Client: What is the target?

Consultant: It is a bacterial DNA-binding protein of the HU family. The site spans several helices, the adjoining strands and the N-terminus.

Client: Here is the target sequence: MNKAELVAAVAQKAGISKAVAEKALKGVVDAISEALARGESVSLVGFGSFSVQQRAARKGRNPRTGARITIPARKVPKFSPGKTLKDLVAGQKKAVPKKGGATKKGKK

And here is the starting design, a 77-residue helical minibinder: SNYSEEVAKIYEEYVQELEELKKKYGKNNPILEAILQLFMAFIMEVMEKYKDNPEKMKLFAEFFRQIVDTLKDLLNQ

Here is the predicted structure of the unmutated complex.
């Protein structure tokens, strides 16, 4: 599946035109990236969260002089997959239904 | 070589890694294929958006490394 096919799938699922679906896809990406650039988080329940984690300040050394320095705290973006995404991936690897799919009501 | 070119090359490598996952795991799973394509598009949009901001390009490169590794771990378990 390429980008054009993804846009078509979104359009079909949402009942909207491909042009509207393409704008929506770009808008989602832009909104998430802008939020992360501001240090904000985005949570998509079931899919995952895009967050910014705080790395604590810590002690270090200047490698040039050996002097003790404080390495400042910083913010690091992170994606954490949600349960639905994890289940989708796990289902893809091992949850293929048995042949027939029937319960034990009778033999083939 | 130019710092911006070096970071852009890293983004292209991430897209290539996701393309390989899509080839390996995405056949016969159109939802997974769509998710991988979404992340590839995300990487490319961020690269274009912040191409003139080396600090943000570096920040998001670390972020995308973590995303690619996370998806590999989910698919390879």
């Amino acid at each position: 599946m390429n980008k054009a096919e993804l846009v078509a799938a979104v359009a079909q699922k949402a009942g909207i035109s491909k042009a509207v679906a393409e704008k929506a896809l770009k808008g989602v990406v832009d909104a998430i990236s802008e939020a992360l650039a501001r240090g904000e988080s985005v949570s998509l329940v079931g899919f995952g969260s895009f967050s910014v984690q705080q790395r604590a300040a810590r002690k270090g050394r200047n490698p040039r002089t050996g002097a003790r320095i404080t390495i400042p705290a910083r913010k690091v973006p992170k994606f954490s997959p949600g349960k639905t995404l994890k289940d989708l991936v796990a289902g893809q690897k091992k949850a293929v239904p048995k042949k027939g799919g029937a319960t034990k009501k009778g033999k083939k | 070589s130019n710092y911006s070119e070096e970071v852009a090359k890293i983004y292209e490598e991430y897209v290539q890694e996701l393309e390989e996952l899509k080839k390996k795991y995405g056949k016969n799973n159109p939802i997974l294929e769509a998710i991988l394509q979404l992340f590839m598009a995300f990487i490319m949009e961020v690269m274009e958006k912040y191409k003139d901001n080396p600090e943000k390009m570096k920040l998001f490169a670390e972020f995308f490394r973590q995303i690619v590794d996370t998806l590999k771990d989910l698919l390879n378990q």

How should I read the outcomes?

Consultant: Every structure and binding effect here is computed, with none measured. Each variant is built on the running best and compared with it.

Client: What happens with Phe42→Val and Leu74→Asn together?

Consultant: They give a predicted loss. Binder Phe42 rests against target Val29, Ile32 and Phe50, and binder Leu74 against target Pro81 and Val89. The variant has no reliable pose. Both substitutions remove nonpolar surface, so either could be responsible.

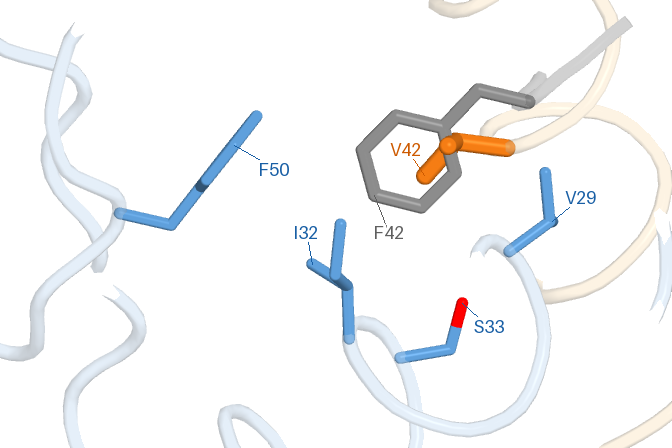
Phe42→Val by target Val29, Ile32, Ser33 and Phe50, with the old side chain gray, the new one orange and target residues blue. The close-ups each come from a single predicted structure, whose polar contacts are dashed; only those that persist from model to model count as bonds in the text.

Client: And Leu59→Asp, in the binder's third helix?

Consultant: It is predicted to be harmless. Leucine only grazes target Lys75 and Pro77, while aspartate forms a salt bridge with target Arg74. Binder Lys58 also comes near that arginine, and the like charges may offset the new attraction. The starting design stays.

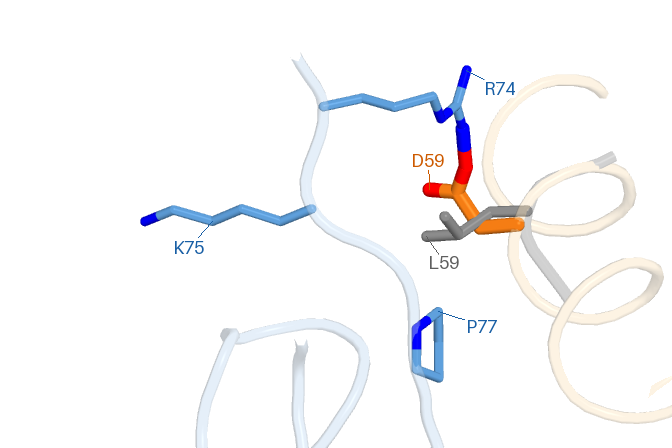
Leu59→Asp with target Arg74, Lys75 and Pro77.

Client: What about Ala41→Phe, in the second helix?

Consultant: That brings a predicted gain and becomes the running best. Alanine makes no lasting contact, whereas the ring reaches target Lys3, Leu25, Lys26 and Val29. Lysine has a hydrocarbon stem, so these residues can together offer a greasy surface. Covering it seems to outweigh losing the salt bridge between binder Glu45 and target Lys26, and binder Lys49 gains one with target Asp30.

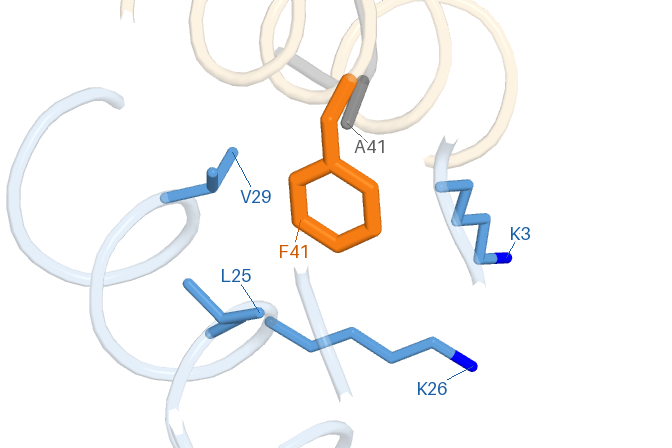
Ala41→Phe with target Lys3, Leu25, Lys26 and Val29.

Client: How do Phe42→Tyr and Gln66→Asn fare?

Consultant: The pair is predicted to be neutral and is not kept. Tyrosine still lies on target Val29 and Ile32, trading contact with Phe50 for a hydrogen bond to Ser33. Binder Gln66 only skims the target's strand in this model, while asparagine meets its Lys78 and hydrogen-bonds to its Phe79 backbone. Extra hydrogen bonds need not help, since polar groups give up water to form them.

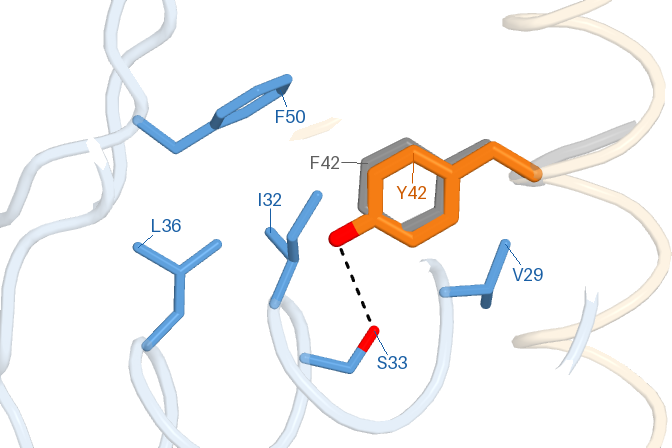
Phe42→Tyr with target Val29, Ile32, Ser33, Leu36 and Phe50.

Client: What of Asn28→Gly with Gln37→Glu?

Consultant: No real change is predicted, so neither is adopted. Binder loop residue Asn28 hardly reaches target Gln92, leaving glycine little to lose. At binder position 37, glutamate keeps glutamine's contacts with target Asn2, Lys3 and Leu6, leaves Met1 and adds a hydrogen bond to the Lys3 backbone.

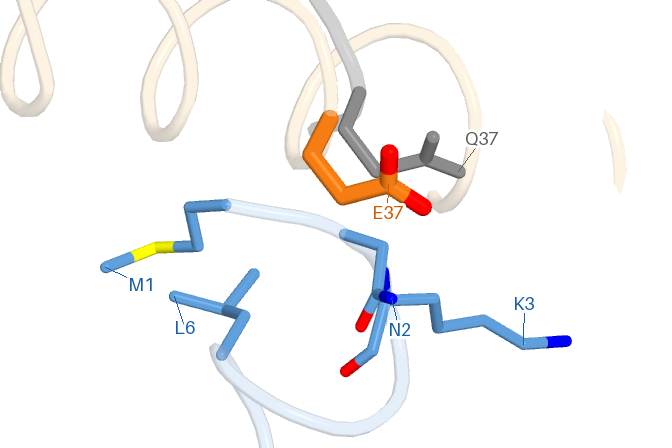
Gln37→Glu with target Met1, Asn2, Lys3 and Leu6.

Client: And Leu38→Met with Gln77→Asp?

Consultant: These are predicted to be harmless, and the running best stands. Methionine, similarly nonpolar, leans on target Leu6 as leucine does. At the binder's C-terminus, glutamine just brushes target Lys93, and aspartate finds no stable partner despite its complementary charge.

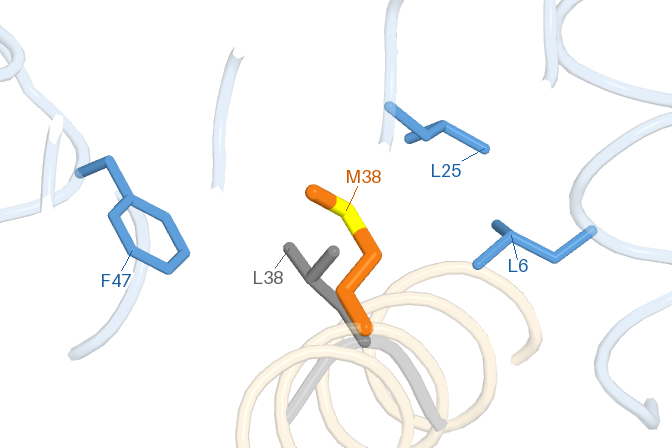
Leu38→Met with target Leu6, Leu25 and Phe47.

Client: What does Ile67→Phe do alongside Leu74→Asn?

Consultant: The combination is predicted to be harmful. Binder Ile67 sits on target Phe79, and binder Leu74 on target Pro81 and Val89, but the variant cannot be placed with confidence. Both variants containing Asn74 lose ground, which casts suspicion on a polar group at this nonpolar patch, though neither isolates it.

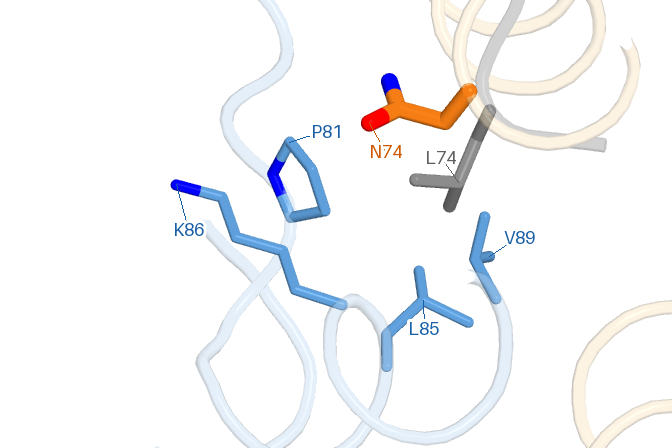
Leu74→Asn with target Pro81, Leu85, Lys86 and Val89.

Client: What about Lys22→Glu, in the first helix?

Consultant: A large loss is predicted. Binder Lys22 hydrogen-bonds to the backbone of target Met1, and with glutamate no dependable pose emerges. A carboxylate cannot donate a hydrogen bond as lysine does. Reversing the charge might also disturb the binder's own helices, so that bond may be only part of the explanation.

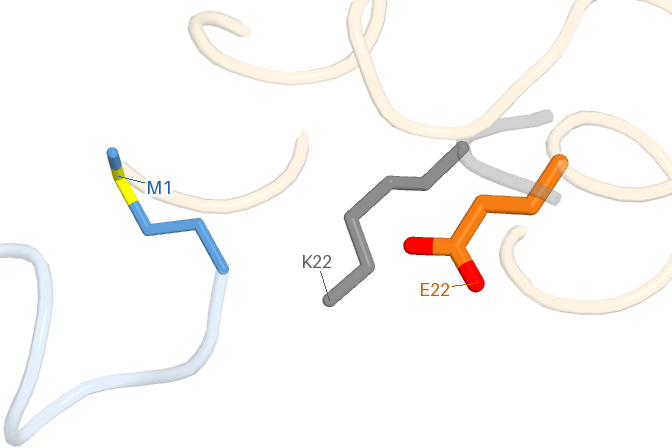
Lys22→Glu near target Met1, with the variant laid onto the earlier design's pose.

Client: And Gln77→Asn?

Consultant: It is predicted to make no appreciable difference and is left out. Glancing contact with target Lys93 becomes a hydrogen bond from the binder's backbone. Chain ends tend to be mobile, which may make such a bond worth little.

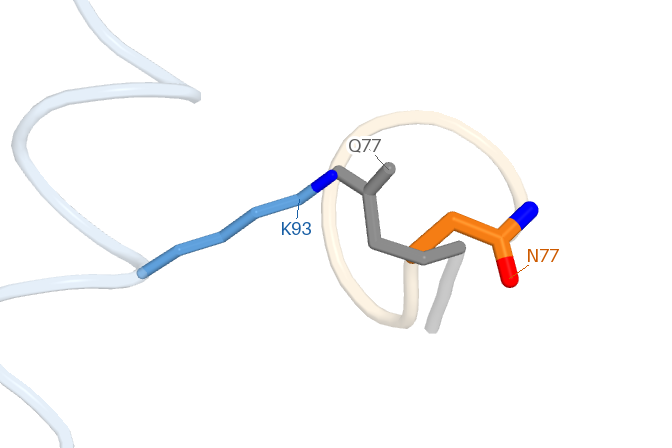
Gln77→Asn with target Lys93.

Client: How about Phe42→His together with Glu62→Arg?

Consultant: They produce a large predicted loss. Histidine brings a smaller, more polar ring to the position facing target Val29, Ile32 and Phe50. Arginine replaces binder Glu62's salt bridge to target Arg74 with a like charge. Either could hurt, and with no trustworthy pose their effects cannot be separated.

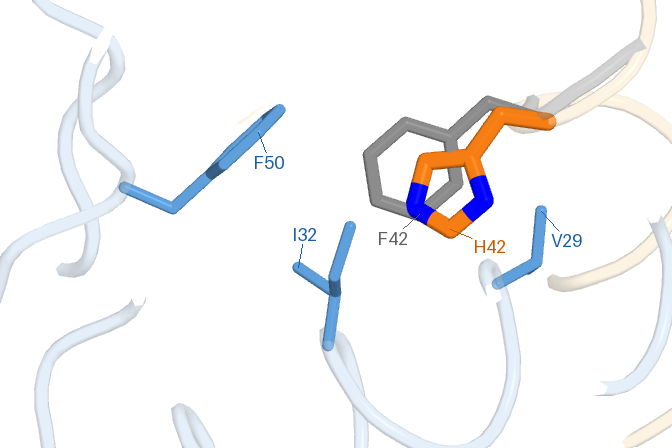
Phe42→His near target Val29, Ile32 and Phe50, with the variant overlaid on the earlier design's pose.

Client: What happens with Leu75→Phe?

Consultant: The prediction is essentially unchanged, so leucine stays. Both side chains rest on target Val89. The ring finds no additional partner, suggesting that extra bulk has little to cover here.

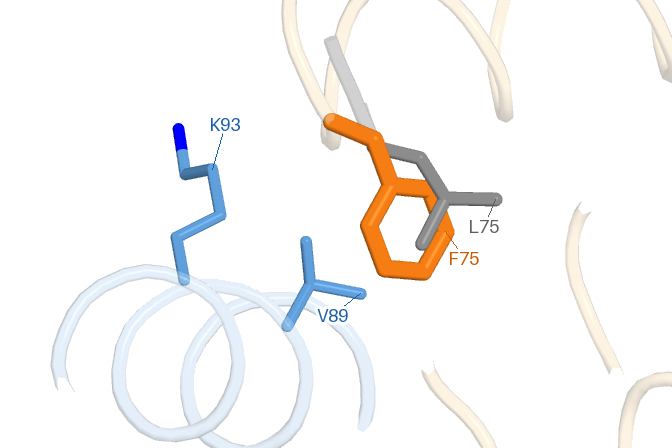
Leu75→Phe with target Val89 and Lys93.

Client: And Leu59→Tyr?

Consultant: This gives a large predicted gain and becomes the running best, with Phe41 retained. In the preceding design, leucine contacts target Pro77. Tyrosine keeps that contact, extends to target Leu36 and Lys75, and hydrogen-bonds to the Leu36 backbone. It thus spans a target helix and strand. That reach, combining a broad ring with a polar tip, probably explains why it helps where the short aspartate does not.

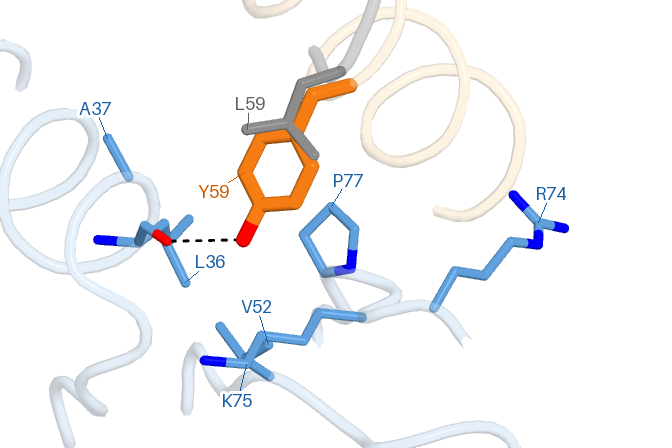
Leu59→Tyr with target Leu36, Ala37, Val52, Arg74, Lys75 and Pro77.

Client: What about Gln66→Asp?

Consultant: It is predicted to be harmful. Glutamine here lies along target Lys78 and hydrogen-bonds to the Phe79 backbone. Aspartate retains that bond and forms a salt bridge with Lys78, so the contacts do not explain the loss. Perhaps stripping water from a charged group costs more than the bridge returns.

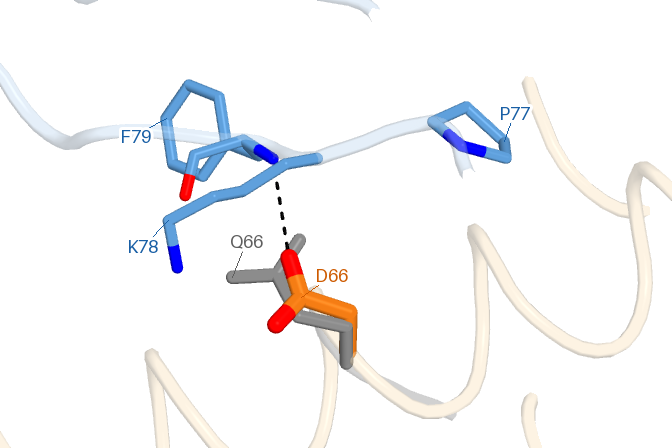
Gln66→Asp with target Pro77, Lys78 and Phe79.

Client: How do Ala34→Met and Phe63→Leu fare?

Consultant: Together they are predicted to be helpful, and both enter the running best. Methionine contacts target Met1 as alanine does, with more nonpolar surface to offer. Leucine gives up phenylalanine's contact with target Leu36 but keeps Phe50, Pro77, Lys78 and Phe79. Binder Phe41 also picks up target Leu6, while binder Leu38 loses it. The fit may be better overall, but neither substitution can be credited alone.

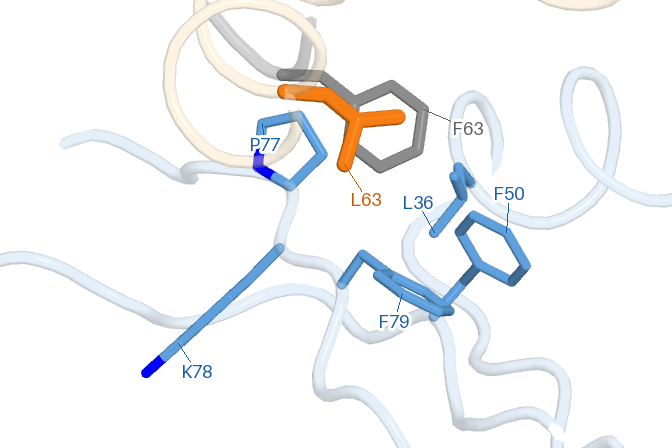
Phe63→Leu with target Leu36, Phe50, Pro77, Lys78 and Phe79.

Client: And Phe39→Tyr?

Consultant: The result is a large predicted loss. Binder Phe39 nestles against target Phe47 and Phe79. Tyrosine keeps Phe79 and touches Phe50, but swaps its packing against Phe47 for a hydrogen bond to that residue's backbone. Contacts along the binder's third helix shift too. The hydroxyl probably fits poorly in this aromatic cluster, even with a bonding partner.

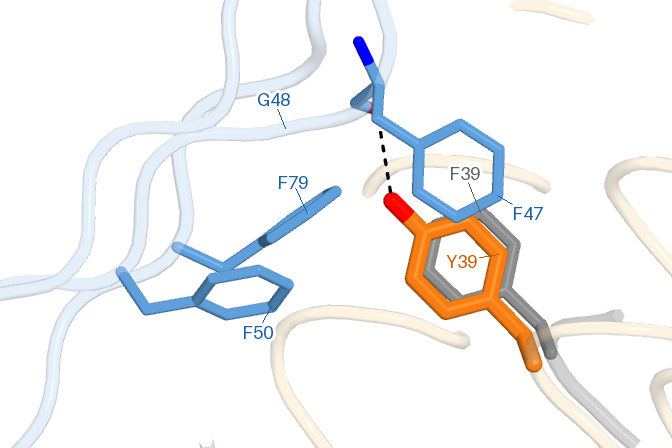
Phe39→Tyr with target Phe47, Gly48, Phe50 and Phe79.

Client: What does Phe41→Ala do?

Consultant: Going back to alanine carries a predicted loss, so phenylalanine stays. The ring's contacts with target Lys3, Leu6, Leu25, Lys26 and Val29 all disappear. This supports the idea that covering that patch matters, even after the other changes.

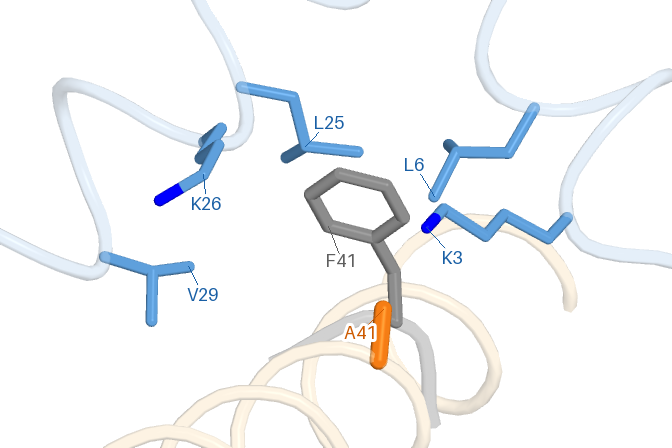
Phe41→Ala with target Lys3, Leu6, Leu25, Lys26 and Val29.

Client: What about Leu71→Met?

Consultant: It is predicted to be harmless and is not carried forward. Each side chain only brushes target Val89, so the interface is much the same.

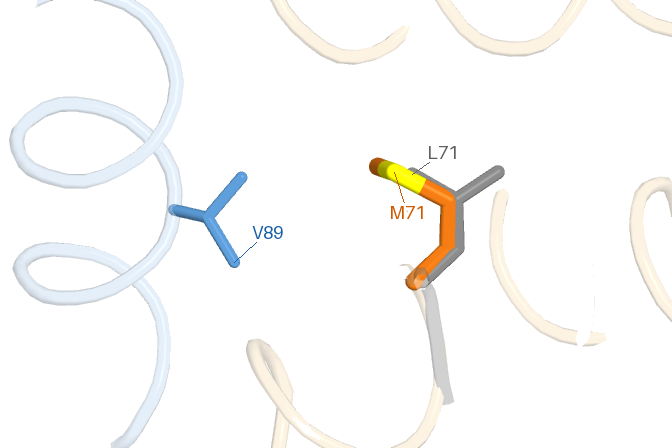
Leu71→Met with target Val89.

Client: And Gln66→Ser?

Consultant: The predicted effect is negligible, and glutamine remains. Serine preserves both the contact with target Lys78 and the hydrogen bond to the Phe79 backbone. Considering asparagine and aspartate as well, this position seems to care more about charge than length.

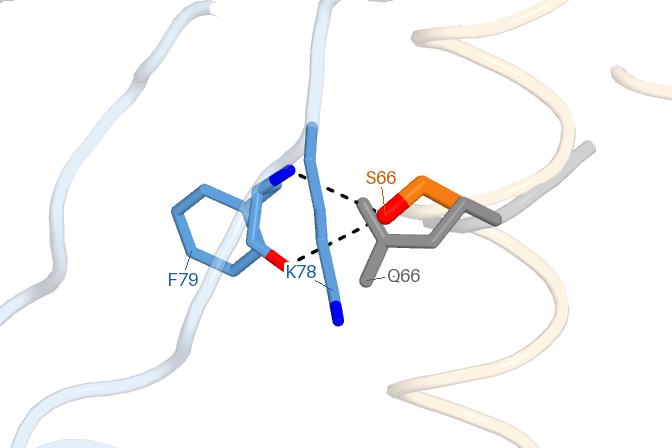
Gln66→Ser with target Lys78 and Phe79.

Client: What happens with Phe42→Asp?

Consultant: It is predicted to be very harmful. The ring covering target Val29, Ile32 and Phe50 gives way to a small charged group, and no convincing pose remains. This substitution isolates position 42 and suggests that it needs substantial nonpolar surface. That fits the tolerated tyrosine and the losses in the variants containing valine or histidine.

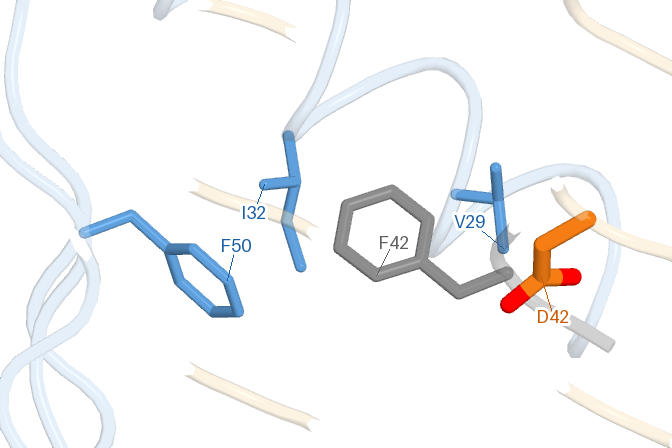
Phe42→Asp near target Val29, Ile32 and Phe50, with the variant superposed on the earlier design's pose.

Client: Which design is best overall?

Consultant: The one carrying Ala34→Met, Ala41→Phe, Leu59→Tyr and Phe63→Leu. It shows a large predicted gain over the start, and its interface is modelled with confidence. Its sequence is: SNYSEEVAKIYEEYVQELEELKKKYGKNNPILEMILQLFMFFIMEVMEKYKDNPEKMKYFAELFRQIVDTLKDLLNQ

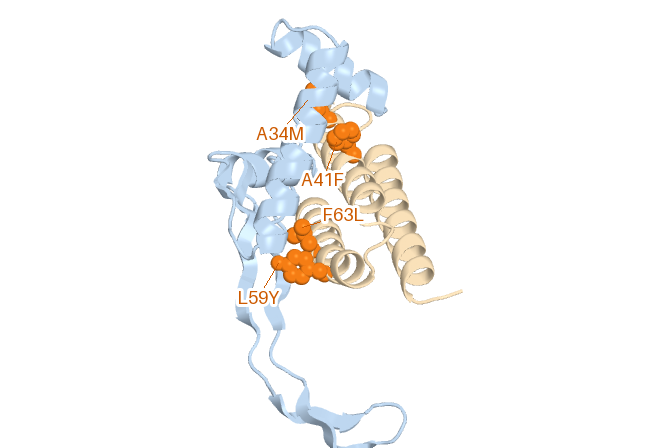
The final complex, with the target pale blue, the binder pale orange and side chains that differ from the start as orange spheres.

Client: So what does this target want from a binder?

Consultant: The predictions favor a broad nonpolar face built from the binder's second and third helices. In the second, they favor Phe39 against target Phe47 and Phe79, Phe41 over the patch around target Leu25 and Val29, and a large aromatic ring at 42 against target Val29 and Ile32. In the third, they favor Tyr59, linking target Leu36 to Pro77 and hydrogen-bonding to the Leu36 backbone. Met34 by target Met1 and Leu63 by target Phe50 and Phe79 are favored as a pair.

Around that core, the predictions support Lys22 near the target's N-terminus and an uncharged polar side chain at binder position 66. Keeping binder Glu62 opposite target Arg74, and binder Ile67 and Leu74 on their nonpolar partners, looks prudent, though each changes only alongside another substitution. Binder positions 71, 75 and 77 tolerate the replacements tried without benefit.

The predictions argue against negative charge at binder positions 22, 42 and 66, a hydroxyl on the ring at 39, and shrinking 41 to alanine. A new salt bridge or hydrogen bond is not enough in itself, and the clearest predicted gains come from rings that reach previously uncovered target surface.